# Recognition around a tryptophan of TorD

A tryptophan on a helix of the cytoplasmic chaperone TorD, from Pseudomonadota, stands at the centre of the site considered here. Serines, a threonine, glutamines and lysines surround its indole ring, and a hydrophobic patch lies to one side. The binder is a 64-residue miniprotein with a long N-terminal loop followed by two helices.

Target sequence: MSTEITPFEALLQIVDAAGSQSKLAAALGVSSTAAWKWVQSSKRLPAEYVLTAERLYGVSRHDLRPDIYPRDYPPAGKLGRKRRDSHRLCEAAK

Starting binder: SPKYIEELLIDYAKLTPEQKAINDAEYARIERETGGDPDAFDRRMRKFVIWFKREYLGEDPANN

Predicted structure:
């Protein structure tokens, strides 16, 4: 299985999408030192930038910080609940 | 791509305290001297990181 990447791999994906660590920093409004340290030391994006990075670069909050944004609710064994309508409304608001 | 990123990575956790001090001081100096210009910062940092890996850490990507 499969498609799950580590927080570090997700961080590297947004760096690549931005073009460099410093360009990521500029896009997020932080210092170049901060972005370079994320890559060299922390190995993950700080929580406050996760949603912005998801919007800018298309890397999921669940990949960037699964500890904050878990990927799954309990497996589908409970009937009658739908969450897709609110997700669809958020998507349409775009 | 992963290959260009690997050239720029230092595993900070594996650095000795002396190596961390050199790294941190150079980051601060480059940030001060480039004045928030991301292209200048990246150019200086790429040069430093590649040199630091080869000269202080003994890492040579071309020499497997």
């Amino acid at each position: 299985m499969s498609t799950e990447i580590t927080p570090f791999e997700a961080l590297l994906q947004i760096v690549d999408a931005a073009g460099s660590q410093s360009k990521l920093a500029a896009a997020l409004g932080v210092s170049s030192t901060a972005a370079w340290k994320w890559v060299q030391s922390s190995k993950r994006l700080p929580a406050e930038y996760v949603l912005t990075a998801e919007r800018l670069y298309g890397v999921s909050r669940h990949d960037l910080r699964p500890d904050i944004y878990p990927r799954d609710y309990p497996p589908a064994g409970k009937l009658g609940r739908k969450r897709r309508d609110s997700h669809r409304l958020c998507e349409a608001a775009k | 791509s992963p290959k260009y990123i690997e050239e720029l990575l230092i595993d900070y956790a594996k650095l000795t305290p002396e190596q961390k001090a050199i790294n941190d001081a150079e980051y601060a100096r480059i940030e001060r001297e480039t004045g928030g210009d991301p292209d200048a910062f990246d150019r200086r940092m790429r040069k430093f990181v590649i040199w630091f890996k080869r000269e202080y850490l003994g890492e040579d990507p071309a020499n497997n």

All structures and outcomes described here are computed predictions, and none is a measurement.

In the starting design, binder helix 2 lays Phe41 and Met45 against that tryptophan, Trp36, while its Asp42 accepts a hydrogen bond from the ring. Binder helix 1 contributes Tyr27 and Glu31, near the target's Lys37 and Thr33. The binder's loop sets Ile5 and Leu9 against the target's Leu12 and Phe8, then runs past the target's Gln40, forming backbone hydrogen bonds. Each variant is compared with the reference, meaning the best design up to that point.

## Helix 2 and the surroundings of Trp36

The first substitution, arginine 46 to phenylalanine in binder helix 2, appears strongly detrimental to predicted binding. Arg46 only grazes the target's Trp36, yet the variant cannot be placed reliably on the target. So marginal a contact does not explain so large a loss. The starting design remains the reference.

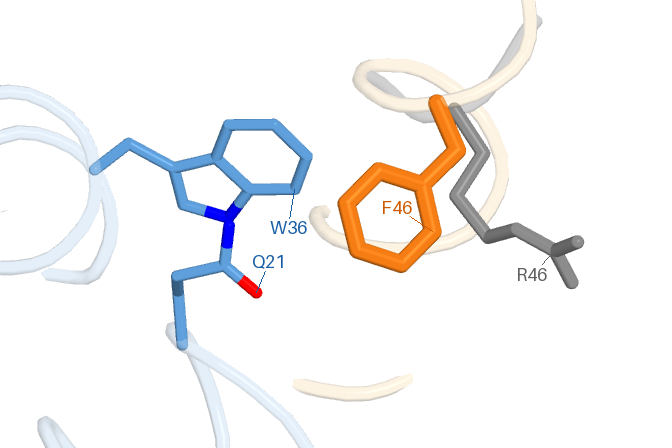
Arginine 46 to phenylalanine, overlaid on the reference pose, with the old side chain in gray, the new one in orange and the target's Gln21 and Trp36 in blue. Throughout, dashed lines are the polar contacts of just the one model drawn; some don't hold up in repeat predictions, and the text doesn't count them.

If proline 38 to glutamate and phenylalanine 41 to asparagine are applied to helix 2, binding is expected to fall sharply. In the reference, Pro38 rests on the target's Ser22, and Phe41 covers the target's Ser32, Thr33 and Trp36. The variant has no dependable bound structure and is dropped. Exchanging a broad nonpolar ring for a small amide is a plausible cause, although the proline substitution may contribute.

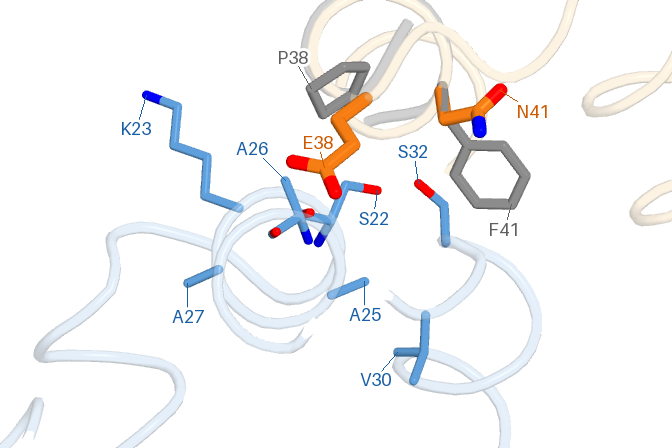
Phenylalanine 41 to asparagine and proline 38 to glutamate, overlaid on the reference pose near target residues including Ser22, Lys23 and Ser32.

After tyrosine 4 to phenylalanine in the loop and asparagine 23 to phenylalanine in helix 1, modelled binding is much weaker. The binder's Tyr4 only brushes the target's Gly19 and Ser20, and its Asn23 has no lasting partner. Both substitutions remove polar groups, but these sparse contacts do not show why the variant's placement becomes uncertain. Neither is kept.

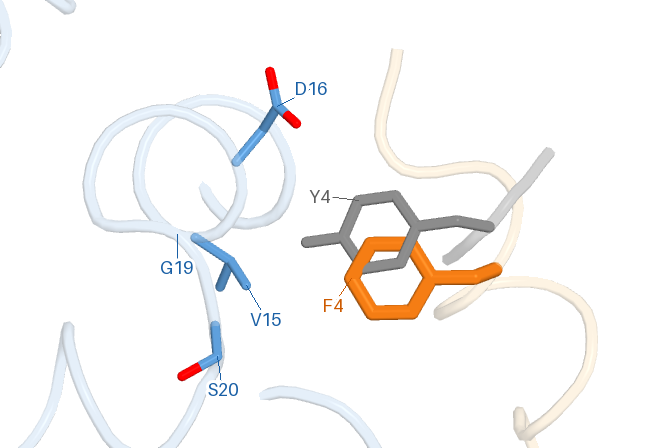
Tyrosine 4 to phenylalanine, with the target's Val15, Asp16, Gly19 and Ser20.

The next variant combines tyrosine 4 to phenylalanine and aspartate 11 to asparagine in the loop with phenylalanine 41 to asparagine and aspartate 42 to asparagine in helix 2. The combination seems to hurt predicted binding severely. The binder's Asp11 lies at the fringe of the target's Gln40 and Lys43, whereas its Asp42 hydrogen-bonds to the target's Ser20, Ser22 and Trp36. No credible complex emerges, and the reference stands. The helix 2 substitutions disturb the richest contacts and are the likelier causes, though neither is isolated.

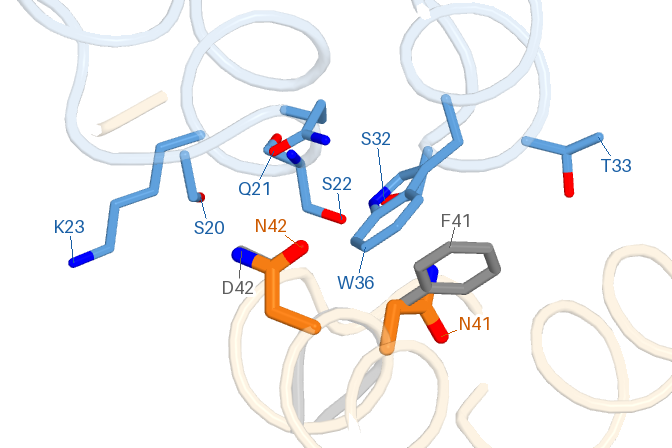
Aspartate 42 to asparagine and phenylalanine 41 to asparagine, overlaid on the reference pose near target residues including Ser20, Ser22, Thr33 and Trp36.

Per the model, aspartate 42 to proline alone probably impairs recognition of the target severely. The binder's carboxylate suits a cluster of donors on the target: the Ser20 and Ser22 hydroxyls, the Ser22 backbone and the Trp36 indole NH. A proline side chain accepts no hydrogen bonds and may also distort the helix. Either effect could explain why this variant finds no settled position, and it is discarded.

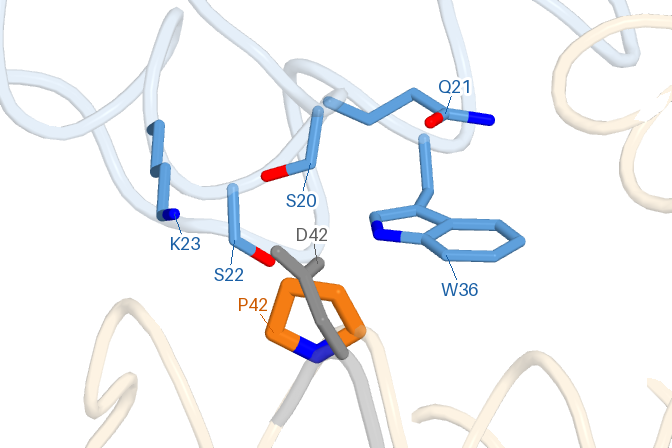
Aspartate 42 to proline, overlaid on the reference pose beside the target's Ser20 through Lys23 and Trp36.

## The flanks of the indole and the polar rim

Leucine 8 to isoleucine, in the binder's loop, appears beneficial to predicted binding. Both isomers lie against the target's Trp36 and make a backbone hydrogen bond to its Gln40, so the contacts leave the gain unexplained. Isoleucine branches closer to the backbone and may subtly alter the loop's shape. This variant becomes the reference.

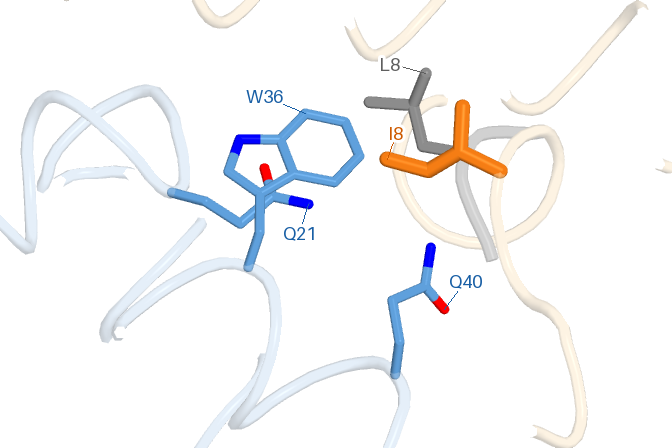
Leucine 8 to isoleucine, with the target's Gln21, Trp36 and Gln40.

If glutamate 31 to asparagine is applied to helix 1, binding is expected to stay about level. The shorter, neutral amide keeps the hydrogen bond to the target's Thr33, which suggests that this contact needs no charge. Elsewhere, the binder's Tyr4 gains a hydrogen bond to the backbone of the target's Gly19. The reference retains Glu31.

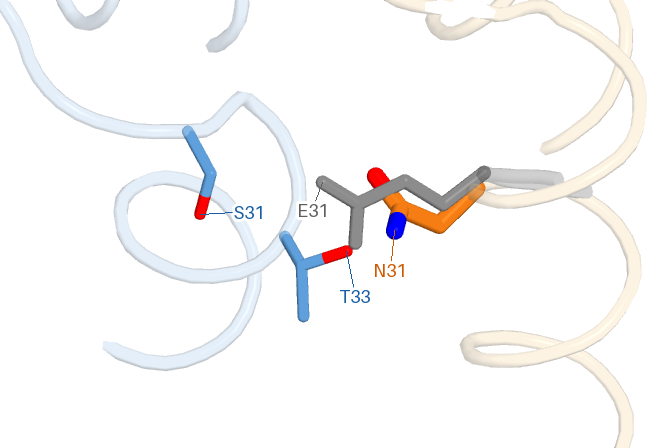
Glutamate 31 to asparagine, with the target's Ser31 and Thr33.

After isoleucine 10 to lysine, tyrosine 27 to glutamine, phenylalanine 41 to tryptophan and arginine 46 to phenylalanine, computed binding is far weaker. In the reference, the loop's Ile10 touches the target's Gln40 and makes backbone hydrogen bonds to it and to Lys43. Binder Tyr27 leans on target Lys37, while binder Phe41 and Arg46 adjoin the indole. With the loop and both helices altered and no trustworthy complex to inspect, the loss cannot be assigned. The whole set is rejected.

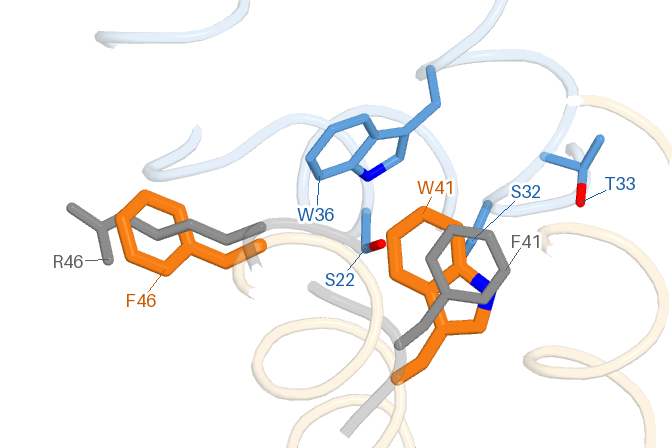
Phenylalanine 41 to tryptophan and arginine 46 to phenylalanine, overlaid on the reference pose with the target's Ser22, Ser32, Thr33 and Trp36.

On its own, phenylalanine 41 to leucine seems to hurt modelled binding greatly. Leucine still reaches the target's Ser32 but no longer covers Thr33 or Trp36, and the backbone hydrogen bond from binder Ile10 to target Lys43 also disappears. Hydrophobicity alone is apparently insufficient here; the breadth of the flat ring probably lets it span this surface. Phe41 stays.

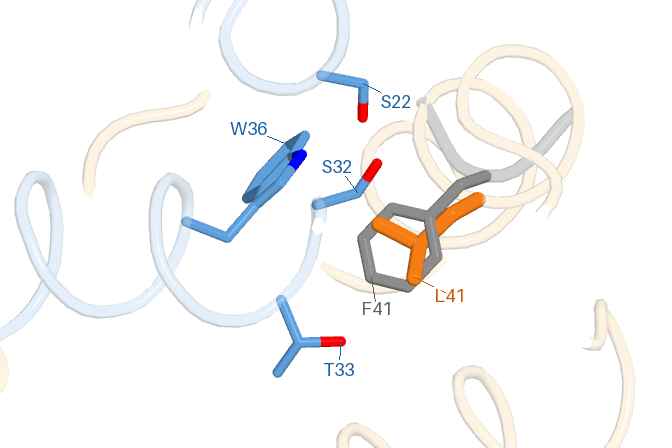
Phenylalanine 41 to leucine, with the target's Ser22, Ser32, Thr33 and Trp36.

According to the model, aspartate 39 to glutamine together with arginine 46 to methionine, both in helix 2, probably impairs recognition to a large degree. Binder Asp39 forms a salt bridge with target Lys23, which a neutral amide cannot reproduce, while Arg46 merely skirts the indole. Losing that charge pair may be why the bound arrangement becomes uncertain, but the methionine could also be responsible. The reference is unchanged.

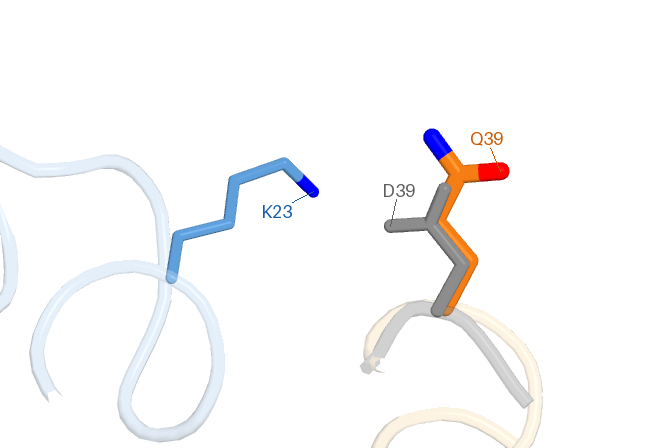
Aspartate 39 to glutamine, overlaid on the reference pose beside the target's Lys23.

## The surface around Gln40 and Lys37

Isoleucine 8 to serine in the loop, paired with valine 49 to isoleucine in helix 2, appears inconsequential for predicted binding. Serine gives up the packing against the target's Trp36 but preserves the backbone hydrogen bond to its Gln40. Binder residue 49 makes only glancing contact with both, before and after. Side-chain packing at position 8 may be dispensable, or the larger residue 49 may compensate. The reference keeps Ile8 and Val49.

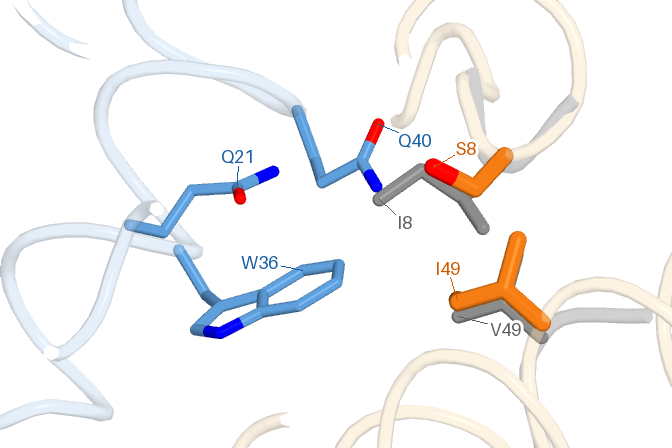
Isoleucine 8 to serine and valine 49 to isoleucine, with the target's Gln21, Trp36 and Gln40.

If tyrosine 12 to glutamate in the loop and lysine 20 to leucine in helix 1 are applied together, binding is predicted to rise greatly. Where Tyr12 rests on the target's Ser41, Glu12 touches both Ser41 and Gln40 and forms a salt bridge with the target's Lys37. Binder Leu20 just reaches that lysine, whereas Lys20 has no stable contact. Binder Asp24 also gains a salt bridge to it, and Glu31 a hydrogen bond to the backbone of target Thr33, although binder Ile10 loses its hold on target Gln40 and Lys43.

Adding an acid and removing a base plausibly make this face more complementary to the target's lysine, though their shares are unknown. Both substitutions enter the reference.

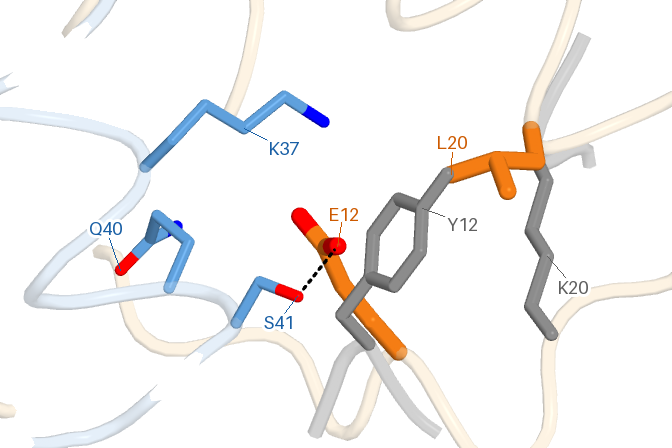
Tyrosine 12 to glutamate and lysine 20 to leucine, with the target's Lys37, Gln40 and Ser41.

## The polar stretch from Ser20 to Ser22

Predicted binding after tyrosine 4 to glutamine is much weaker. In the current reference, this loop tyrosine hydrogen-bonds to the target's Gln21. Glutamine finds no regular partner, and the binder sits differently on the target. The long, rigid phenol may hold a polar group where glutamine cannot, although the shifted pose makes a local explanation tentative. Tyr4 is retained.

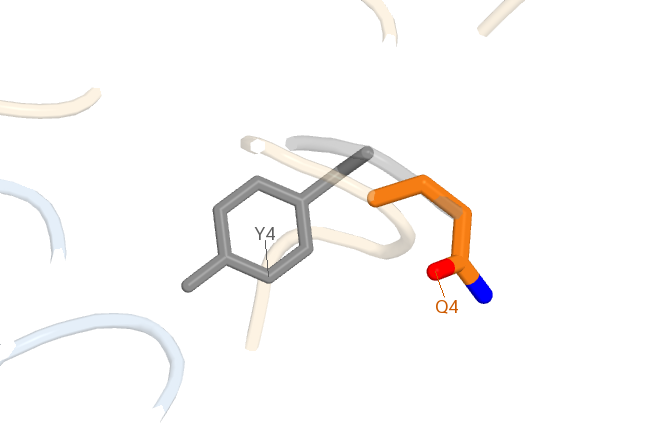
Tyrosine 4 to glutamine, with the reference binder overlaid on the variant's pose.

Aspartate 42 to histidine, in helix 2, seems to hurt computed binding badly. The imidazole touches the target's Ser20, but the hydrogen bonds to Ser20, Ser22 and Trp36 are gone. Binder Val49 now meets the indole, while binder Glu31 loses its bond to the backbone of target Thr33. Taken with the proline variant, this suggests that the donor cluster favors a compact carboxylate. Asp42 stays.

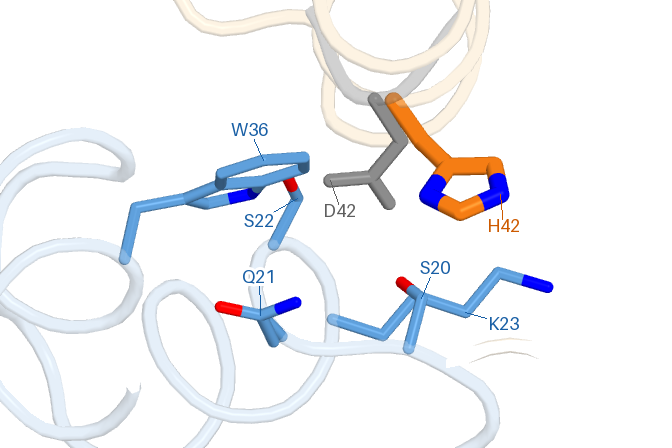
Aspartate 42 to histidine, with the target's Ser20 through Lys23 and Trp36.

## Lys37 and the periphery

In the model, glutamate 12 to tryptophan probably impairs recognition severely. The new ring in the binder's loop lies against the target's Lys37, Gln40 and Ser41, but cannot form the salt bridge. Designs with tyrosine or tryptophan here both trail the glutamate design, suggesting that an acid suits this polar surface better than aromatic bulk. The reference keeps Glu12.

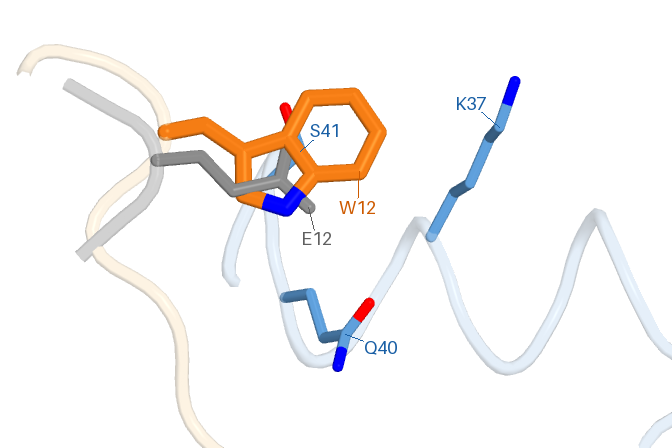
Glutamate 12 to tryptophan, with the target's Lys37, Gln40 and Ser41.

Lysine 3 to proline in the loop, asparagine 23 to arginine in helix 1, and arginine 46 to phenylalanine and tryptophan 51 to alanine in helix 2 together appear beneficial to predicted binding. Their own contacts do not explain the gain. Binder positions 3 and 51 have no persistent target contact before or after, and position 46 still only skims the indole. Arg23 turns a faint contact with the target's Lys37 into a close approach of like charges.

Elsewhere, binder Tyr27 gains a hydrogen bond to target Gln40, and binder Phe41 and Asp42 gain packing against target Thr33 and Trp36, respectively. Binder Leu9 leaves target Phe8, and binder Glu12 loses its Gln40 packing and its salt bridge, so that bridge is apparently not indispensable. Phe46, strongly unfavorable alone in the starting design, is accommodated here, which suggests that its effect depends on context. All four substitutions are carried forward.

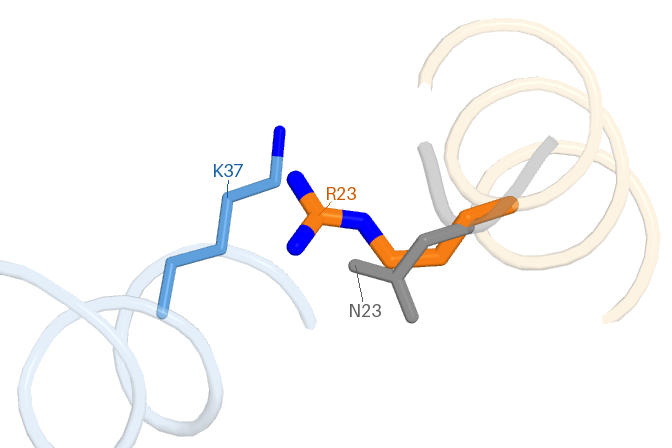
Asparagine 23 to arginine, beside the target's Lys37.

## The whole interface

This variant is the best design overall, with a confidently modelled interface and predicted binding far above that of the start. It differs from the starting binder by Pro3, Ile8, Glu12, Leu20, Arg23, Phe46 and Ala51.

Final binder: SPPYIEEILIDEAKLTPEQLAIRDAEYARIERETGGDPDAFDRRMFKFVIAFKREYLGEDPANN

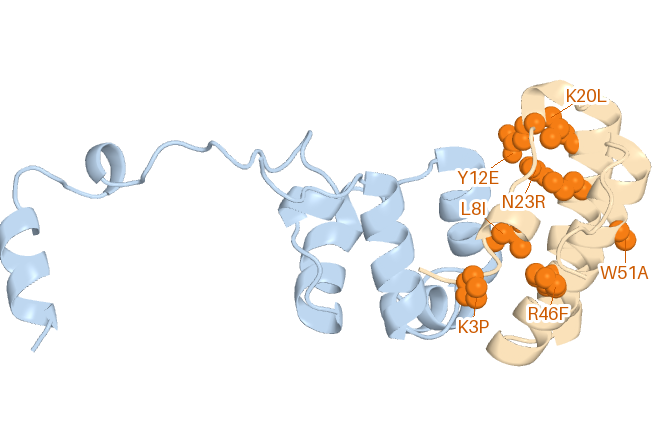
The final complex, with the target in pale blue, the binder in pale orange and side chains that differ from the start as orange spheres.

The predictions favor a binder that meets the target's Trp36 with both packing and hydrogen bonding. Phenylalanine at binder position 41 spans the indole and the target's Ser32 and Thr33, while aspartate at 42 engages the indole NH and the target's Ser20 and Ser22. Binder Ile8 and Met45 complete the packing; isoleucine is preferred to leucine at 8, though serine is tolerated alongside Ile49.

Around this core, the predictions favor tyrosine at binder position 4, reaching target Gln21, and glutamate at 12, beside target Ser41. Acids at binder positions 24 and 39 face the target's Lys37 and Lys23, although neither is tested alone, and either glutamate or asparagine serves at 31. The clearest choices to avoid are leucine at 41, proline or histidine at 42, glutamine at 4 and tryptophan at 12. Position 46 calls for caution, since its slight contact is a poor guide to its predicted effect.